# Designing a minibinder against a lipoate--protein ligase

The binder covers a patch of strands and loops on a lipoate--protein ligase from the TACK group, where aromatic and aliphatic side chains lie alongside charged ones.

Target sequence: MRRTSMGKTLKVEMTMNVSEGRIVNVTISGDFFAYPSETLEELELEIRGKTVEEALKIIDDYEGRVKLVGASLQDVKQLIQQAGREKPDRKSPA

Starting binder, 88 residues: SNPNLPSVRDYLNYGPQALDIMKAIGGAPPKERIRAYKKLIEFLERMLKVLKESEDPEVIKNRPKLVKMFEKILAMLREEVKEAEAEQ

A model of the two together, with the target as the first chain:
Amino acid sequence: MRRTSMGKTLKVEMTMNVSEGRIVNVTISGDFFAYPSETLEELELEIRGKTVEEALKIIDDYEGRVKLVGASLQDVKQLIQQAGREKPDRKSPA
Amino acid sequence: SNPNLPSVRDYLNYGPQALDIMKAIGGAPPKERIRAYKKLIEFLERMLKVLKESEDPEVIKNRPKLVKMFEKILAMLREEVKEAEAEQ
Repeated sequence: MRRTSMGKTLKVEMTMNVSEGRIVNVTISGDFFAYPSETLEELELEIRGKTVEEALKIIDDYEGRVKLVGASLQDVKQLIQQAGREKPDRKSPA
Repeated sequence: SNPNLPSVRDYLNYGPQALDIMKAIGGAPPKERIRAYKKLIEFLERMLKVLKESEDPEVIKNRPKLVKMFEKILAMLREEVKEAEAEQ
């Protein structure tokens, strides 16, 4: 299921496998600068198939590997946590 | 009126962040420096437009100082691009 979390200049769109609690896809976008330019795409790929908790640890490993202007990896972690807590309409058995 | 727009503190932080980028990239090959600096210039130009159009009272109060800082950083980056282009 797709979930969106918004920060000041940063947006996270995340699709989750709800039954497994795992990230299917994540897109980190917004108006910020990143160097090296490909490093956030590498991060997005690495967290596919992970739980939110595993993704947060992977993001910590990227600290120092990418330089940002207008955003931070802590912002990314907060938005992923927010997206993981947002739930679509529940499937009600009743 | 959008709470997701930069604050005065955010605008002030872009200067040191841009300087850190120039320090980190200064040893890279010229083509890499040109590509990275041009992208950073594009980002800062977009933020300068947002800064100039802001309706936030605190941004308005500080706008002249913030604009001057952005213009100084952009001038530095444009000079870095010129220097890298001359190395090719």

The target's strands contribute F33, Y35, K67 and V69, and its loops contribute K8, D31, F32 and G70. The binder meets them mainly with helices 1 and 2.

All structures and binding effects here are computed, and only experiments could confirm them. Each step edits the binder and compares the result with the parent, the best design so far.

## Step 1: E32G

Problem: Binder E32, in helix 2, rests against target Y35 and hydrogen-bonds to it. What does E32G do?

Solution: The variant scores level with the parent, which stays. G32 loses these contacts, but binder I21 now reaches target Y35, perhaps compensating.

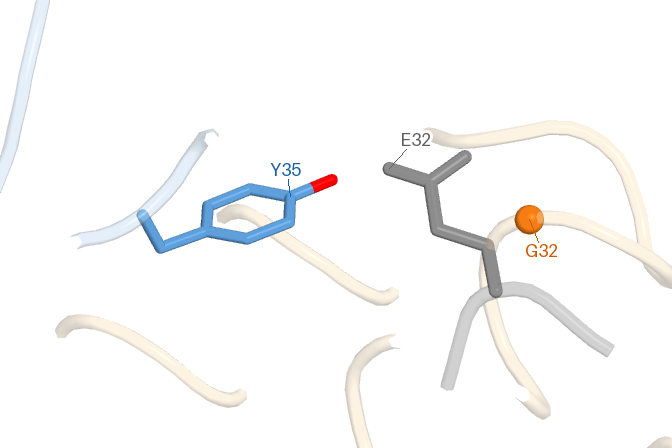
E32G near target Y35, with the old side chain gray, the new residue orange and the target blue. Here and below, any dashes link polar atoms that lie close in one sampled model; the description keeps to bonds found in a majority of the models.

## Step 2: L5W

Problem: Binder L5, in a loop, grazes target K8. How does the larger ring of L5W fare?

Solution: Predicted binding is unchanged, and the edit is dropped. W5 only brushes target K8 and T9, probably burying little surface.

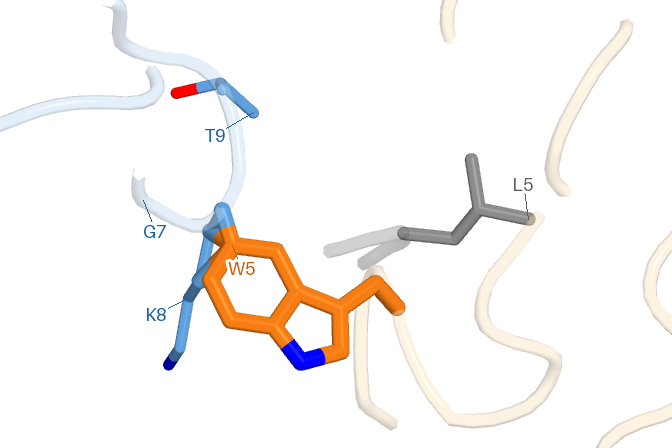
L5W beside target G7, K8 and T9.

## Step 3: I25R

Problem: Binder I25, in helix 1, lies against target Y35. What happens with I25R?

Solution: It scores far below the parent, and the binder can no longer be placed reliably. Arginine can stack on aromatic rings, but this spot may need a compact, nonpolar group.

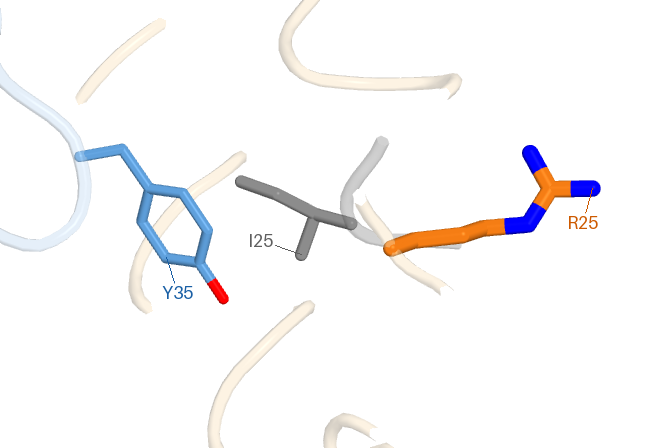
I25R near target Y35.

## Step 4: I25K

Problem: I25K puts lysine in place of the same isoleucine against target Y35. How does it compare?

Solution: It is predicted to weaken binding sharply, leaving the docking uncertain. Like arginine, lysine is long and charged, and may be costly to shield from water here.

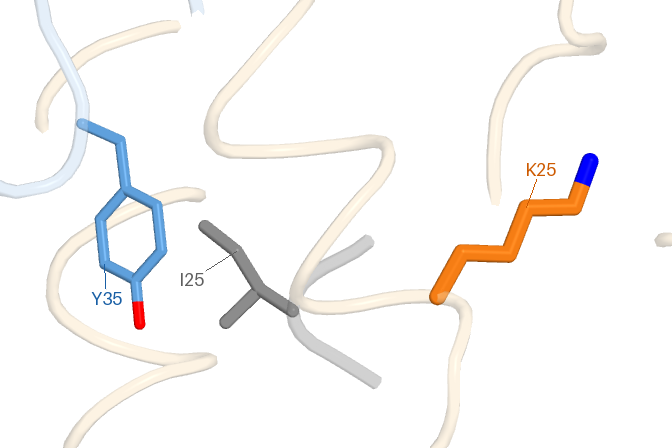
I25K laid onto the parent's pose, near target Y35.

## Step 5: P3Q

Problem: Binder P3, in a loop, has no lasting contact with the target. Does P3Q change anything?

Solution: The two designs score alike, so proline stays. Q3 skims target K8 and T9, apparently too lightly to matter.

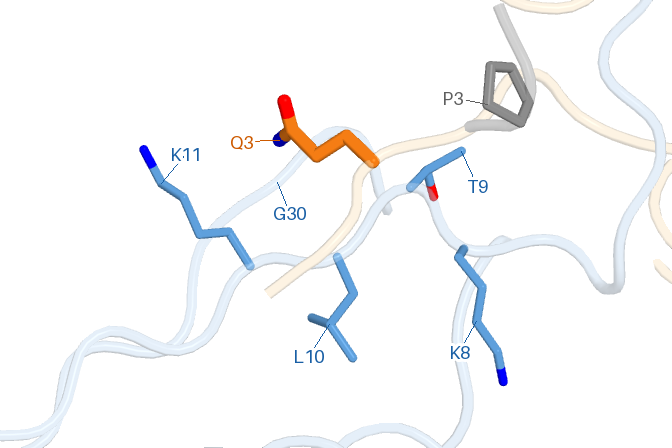
P3Q near target K8 and T9, with the old binder laid onto the new pose.

## Step 6: I25Y

Problem: I25Y swaps the isoleucine touching target Y35 for an aromatic ring. What follows?

Solution: The variant underperforms in silico, though less severely than the charged ones. Y25 still contacts target Y35, and binder R35 joins in. All three replacements are larger and more polar than isoleucine, which may explain their losses.

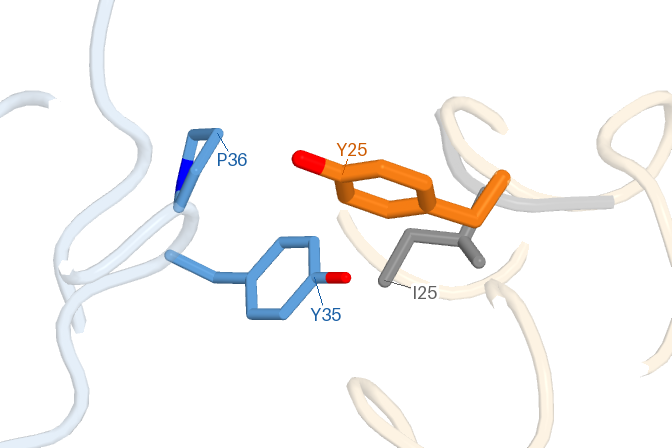
I25Y beside target Y35 and P36.

## Step 7: Q17E+L40E

Problem: Binder Q17, in helix 1, touches target V69 and hydrogen-bonds to the G70 backbone. Binder L40, in helix 2, contacts target F33 and V69. What does Q17E+L40E do?

Solution: The pair is predicted to impair binding severely, and no dependable pose emerges. Glutamate lacks glutamine's hydrogen-bond donor and suits a hydrophobic patch poorly, so either edit could be responsible.

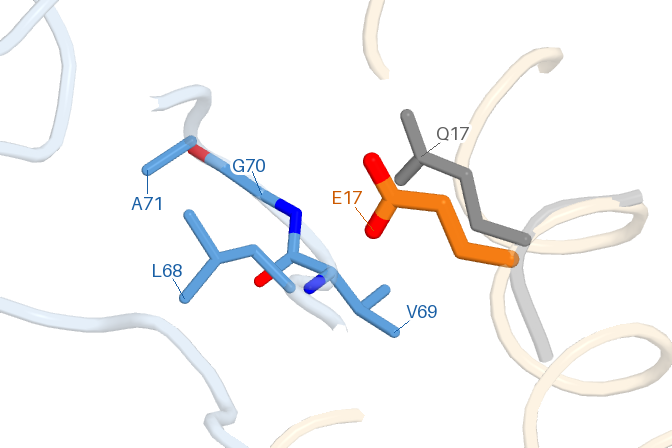
Q17E laid onto the parent's pose, near target L68, V69, G70 and A71.

## Step 8: I34V+F43Y

Problem: In helix 2, binder I34 makes no regular target contact, while F43 sits against target D31, F32, F33 and V69. How does I34V+F43Y fare?

Solution: It outperforms the parent in silico and replaces it. Y43 keeps the ring's contacts and adds a hydrogen bond to the target D31 backbone, while V34 stays off the interface. The new hydroxyl is a plausible cause, though neither edit is tested alone.

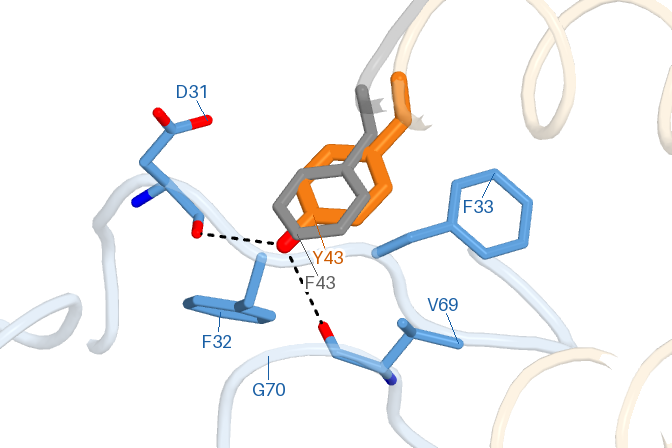
F43Y among target D31, F32, F33, V69 and G70.

## Step 9: Q17E+D20E

Problem: Binder Q17 contacts target V69 and the G70 backbone, and D20, also in helix 1, forms a salt bridge with target K67. What comes of Q17E+D20E?

Solution: The variant falls far below the parent, with no trustworthy placement. Q17E is shared with step 7, which casts suspicion on a negative charge there without isolating it.

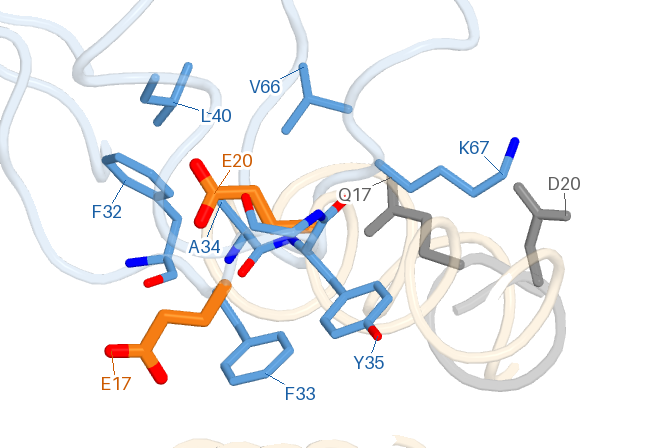
Q17E+D20E laid onto the parent's pose, with target residues including F33, Y35 and K67.

## Step 10: I21F

Problem: Binder I21, in helix 1, touches target F33, K67, L68 and V69. What does I21F do?

Solution: Predicted binding holds steady, and the parent stays. F21 contacts target F33, Y35 and K67, and binder L40 gains target V69. Meanwhile, binder D20, A24 and K39 lose packing, so the ring seems to trade some contacts for others.

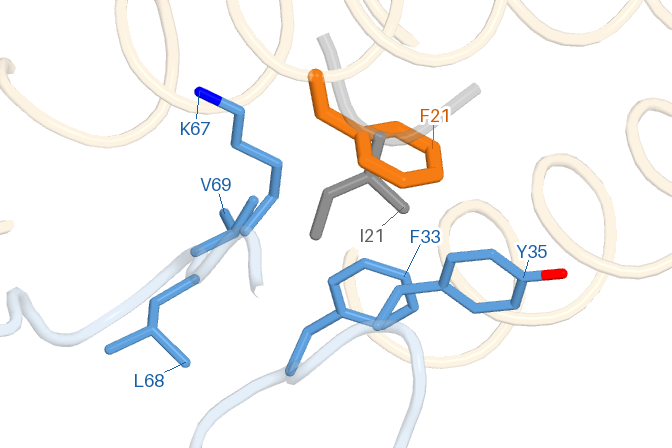
I21F among target F33, Y35, K67, L68 and V69.

## Step 11: Y14M+M47Q

Problem: Binder Y14, in helix 1, covers target V69 and G70, while M47, in helix 2, grazes target D31. What is the effect of Y14M+M47Q?

Solution: The pair is predicted to strengthen binding and is carried forward. M14 keeps the same partners, and Q47 hydrogen-bonds to target D31. An amide suits a carboxylate, and flexible methionine may fit its site better, but their shares cannot be separated.

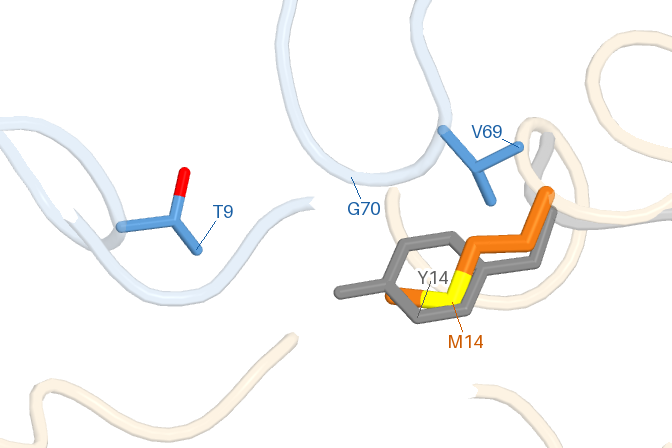
Y14M beside target T9, V69 and G70.

## Step 12: I21A

Problem: Binder I21 now contacts target F33, Y35, K67, L68 and V69. What happens when I21A shortens it?

Solution: The variant scores above the parent and takes its place. A21 only brushes target F33, K67 and V69, so contacts do not explain the gain. A small residue may let the helix settle better, although phenylalanine was tolerated.

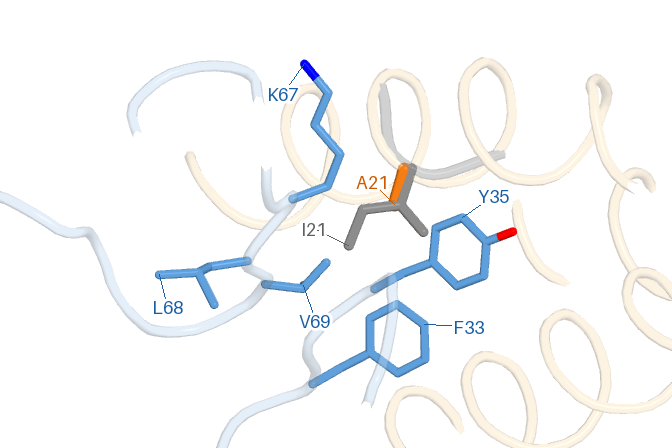
I21A among target F33, Y35, K67, L68 and V69.

## Step 13: V50P

Problem: Binder V50, in helix 2, has no persistent target contact. How does V50P fare?

Solution: It ties with the parent in silico and is not kept. P50 also stays clear of the target. Proline often disrupts helices, but no cost shows here.

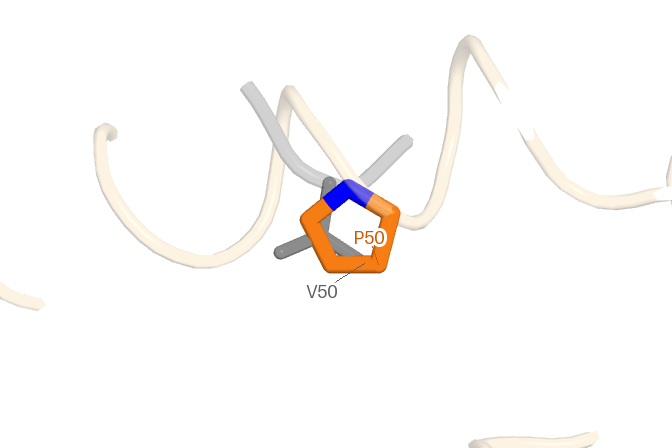
V50P, with no target residue close enough to draw.

## Step 14: Q17Y+Q47N

Problem: Binder Q17 touches target V69 and hydrogen-bonds to the G70 backbone, while Q47 hydrogen-bonds to target D31. What does Q17Y+Q47N do?

Solution: Predicted binding hardly moves, and the parent stays. Y17 retains target V69, but both hydrogen bonds vanish, and binder M14 loses target G70. Those bonds appear dispensable, unless the ring compensates in a way the contacts do not show.

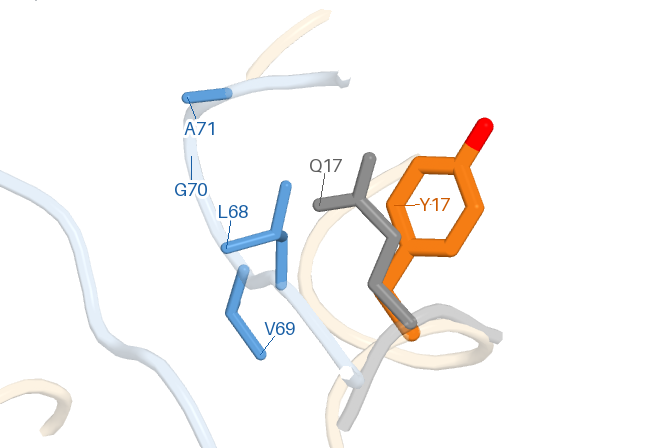
Q17Y beside target L68, V69, G70 and A71.

## Step 15: I25K+K39L

Problem: Binder I25 lies against target F33 and Y35, and K39, in helix 2, against F33. What follows from I25K+K39L?

Solution: Predicted binding is much weaker, and the pose becomes uncertain. I25K alone did the same in step 4, so it probably suffices to explain the loss.

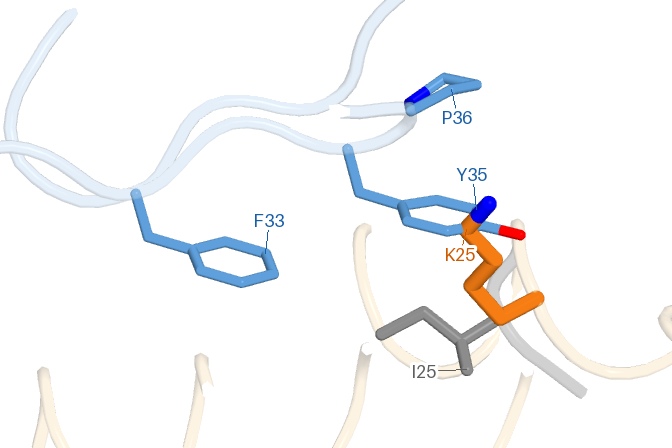
I25K laid onto the parent's pose, near target F33, Y35 and P36.

## Step 16: A36G+E83K

Problem: Binder A36, in helix 2, touches target Y35, while E83, in helix 3, is off the interface. How does A36G+E83K compare?

Solution: It scores about the same and is set aside. G36 skims target F33, and K83 finds no partner. Binder A21 gains packing with target F33, possibly offsetting binder D20's lost salt bridge to target K67.

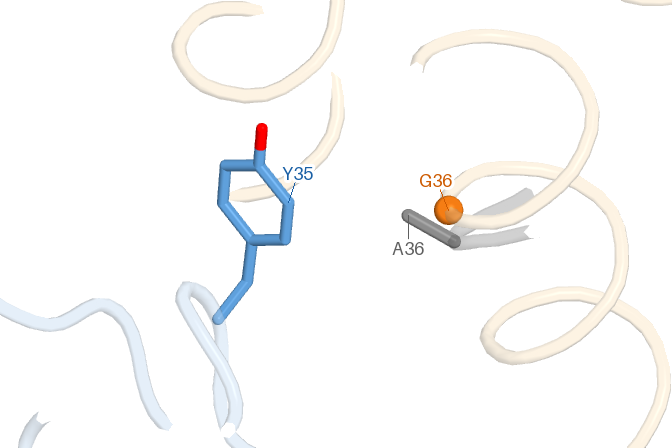
A36G near target Y35.

## Step 17: K31A

Problem: Binder K31, in helix 2, holds no lasting target contact. Does K31A matter?

Solution: No difference in binding is predicted, so lysine stays. A31 likewise has no partner, suggesting that this charge contributes little.

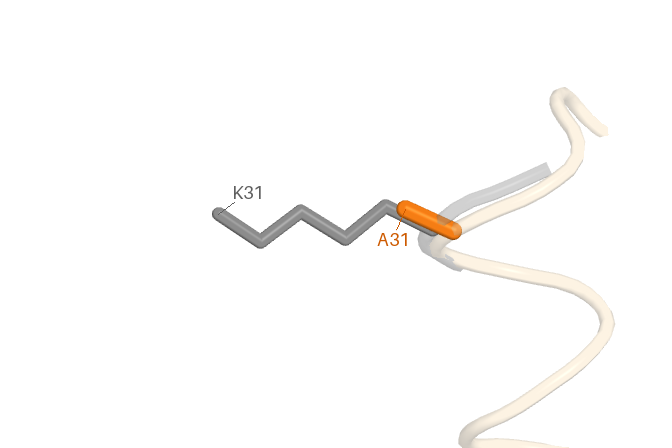
K31A, with no target residue within drawing range.

## Step 18: P3Q+K39Y

Problem: Binder P3 now grazes target K8, and K39 leans on target F33. What does P3Q+K39Y do?

Solution: The variant matches the parent in silico and is not adopted. Q3 still brushes target K8, and Y39 only skims target F33, apparently without useful ring stacking.

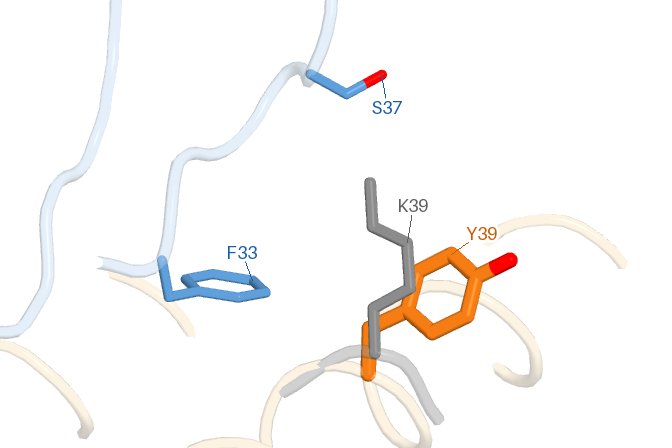
K39Y beside target F33 and S37.

## What this target wants

The best design comes from step 12 and carries Y14M+I21A+I34V+F43Y+M47Q. It scores far above the start, with a confidently predicted interface.

Final binder: SNPNLPSVRDYLNMGPQALDAMKAIGGAPPKERVRAYKKLIEYLERQLKVLKESEDPEVIKNRPKLVKMFEKILAMLREEVKEAEAEQ

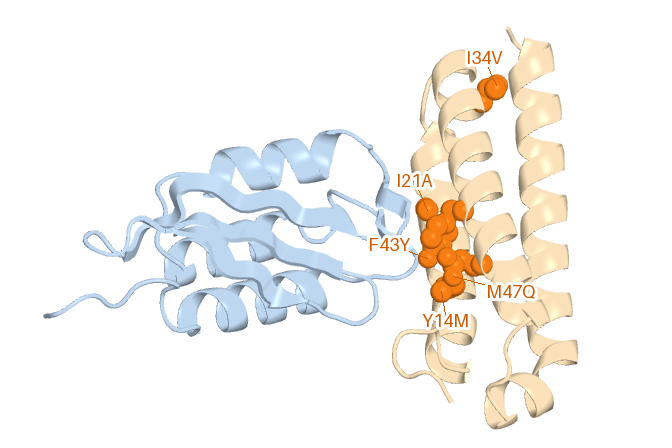
The final complex, with the target pale blue, the binder pale orange and the changed side chains as orange spheres.

The predictions favor a largely nonpolar face over target F33, Y35 and V69, built from binder M14, A24, I25, A36, L40 and Y43. Position 25 does best with compact, hydrophobic isoleucine, and position 21 with alanine. At 43, the favored design has a ring that can also hydrogen-bond to the target backbone, reaching V69 in the final model.

Polar partners surround this face. Binder D10 and D20 pair with target K8 and K67, Q17 reaches the target G70 backbone, and R46 and Q47 meet target D31. Some of these links can be lost without a predicted cost.

The predictions argue against arginine, lysine or tyrosine at binder position 25, and more tentatively against glutamate at 17, 20 or 40, which was tested only in pairs. Edits at binder positions 3, 5, 31 and 50 show no predicted benefit.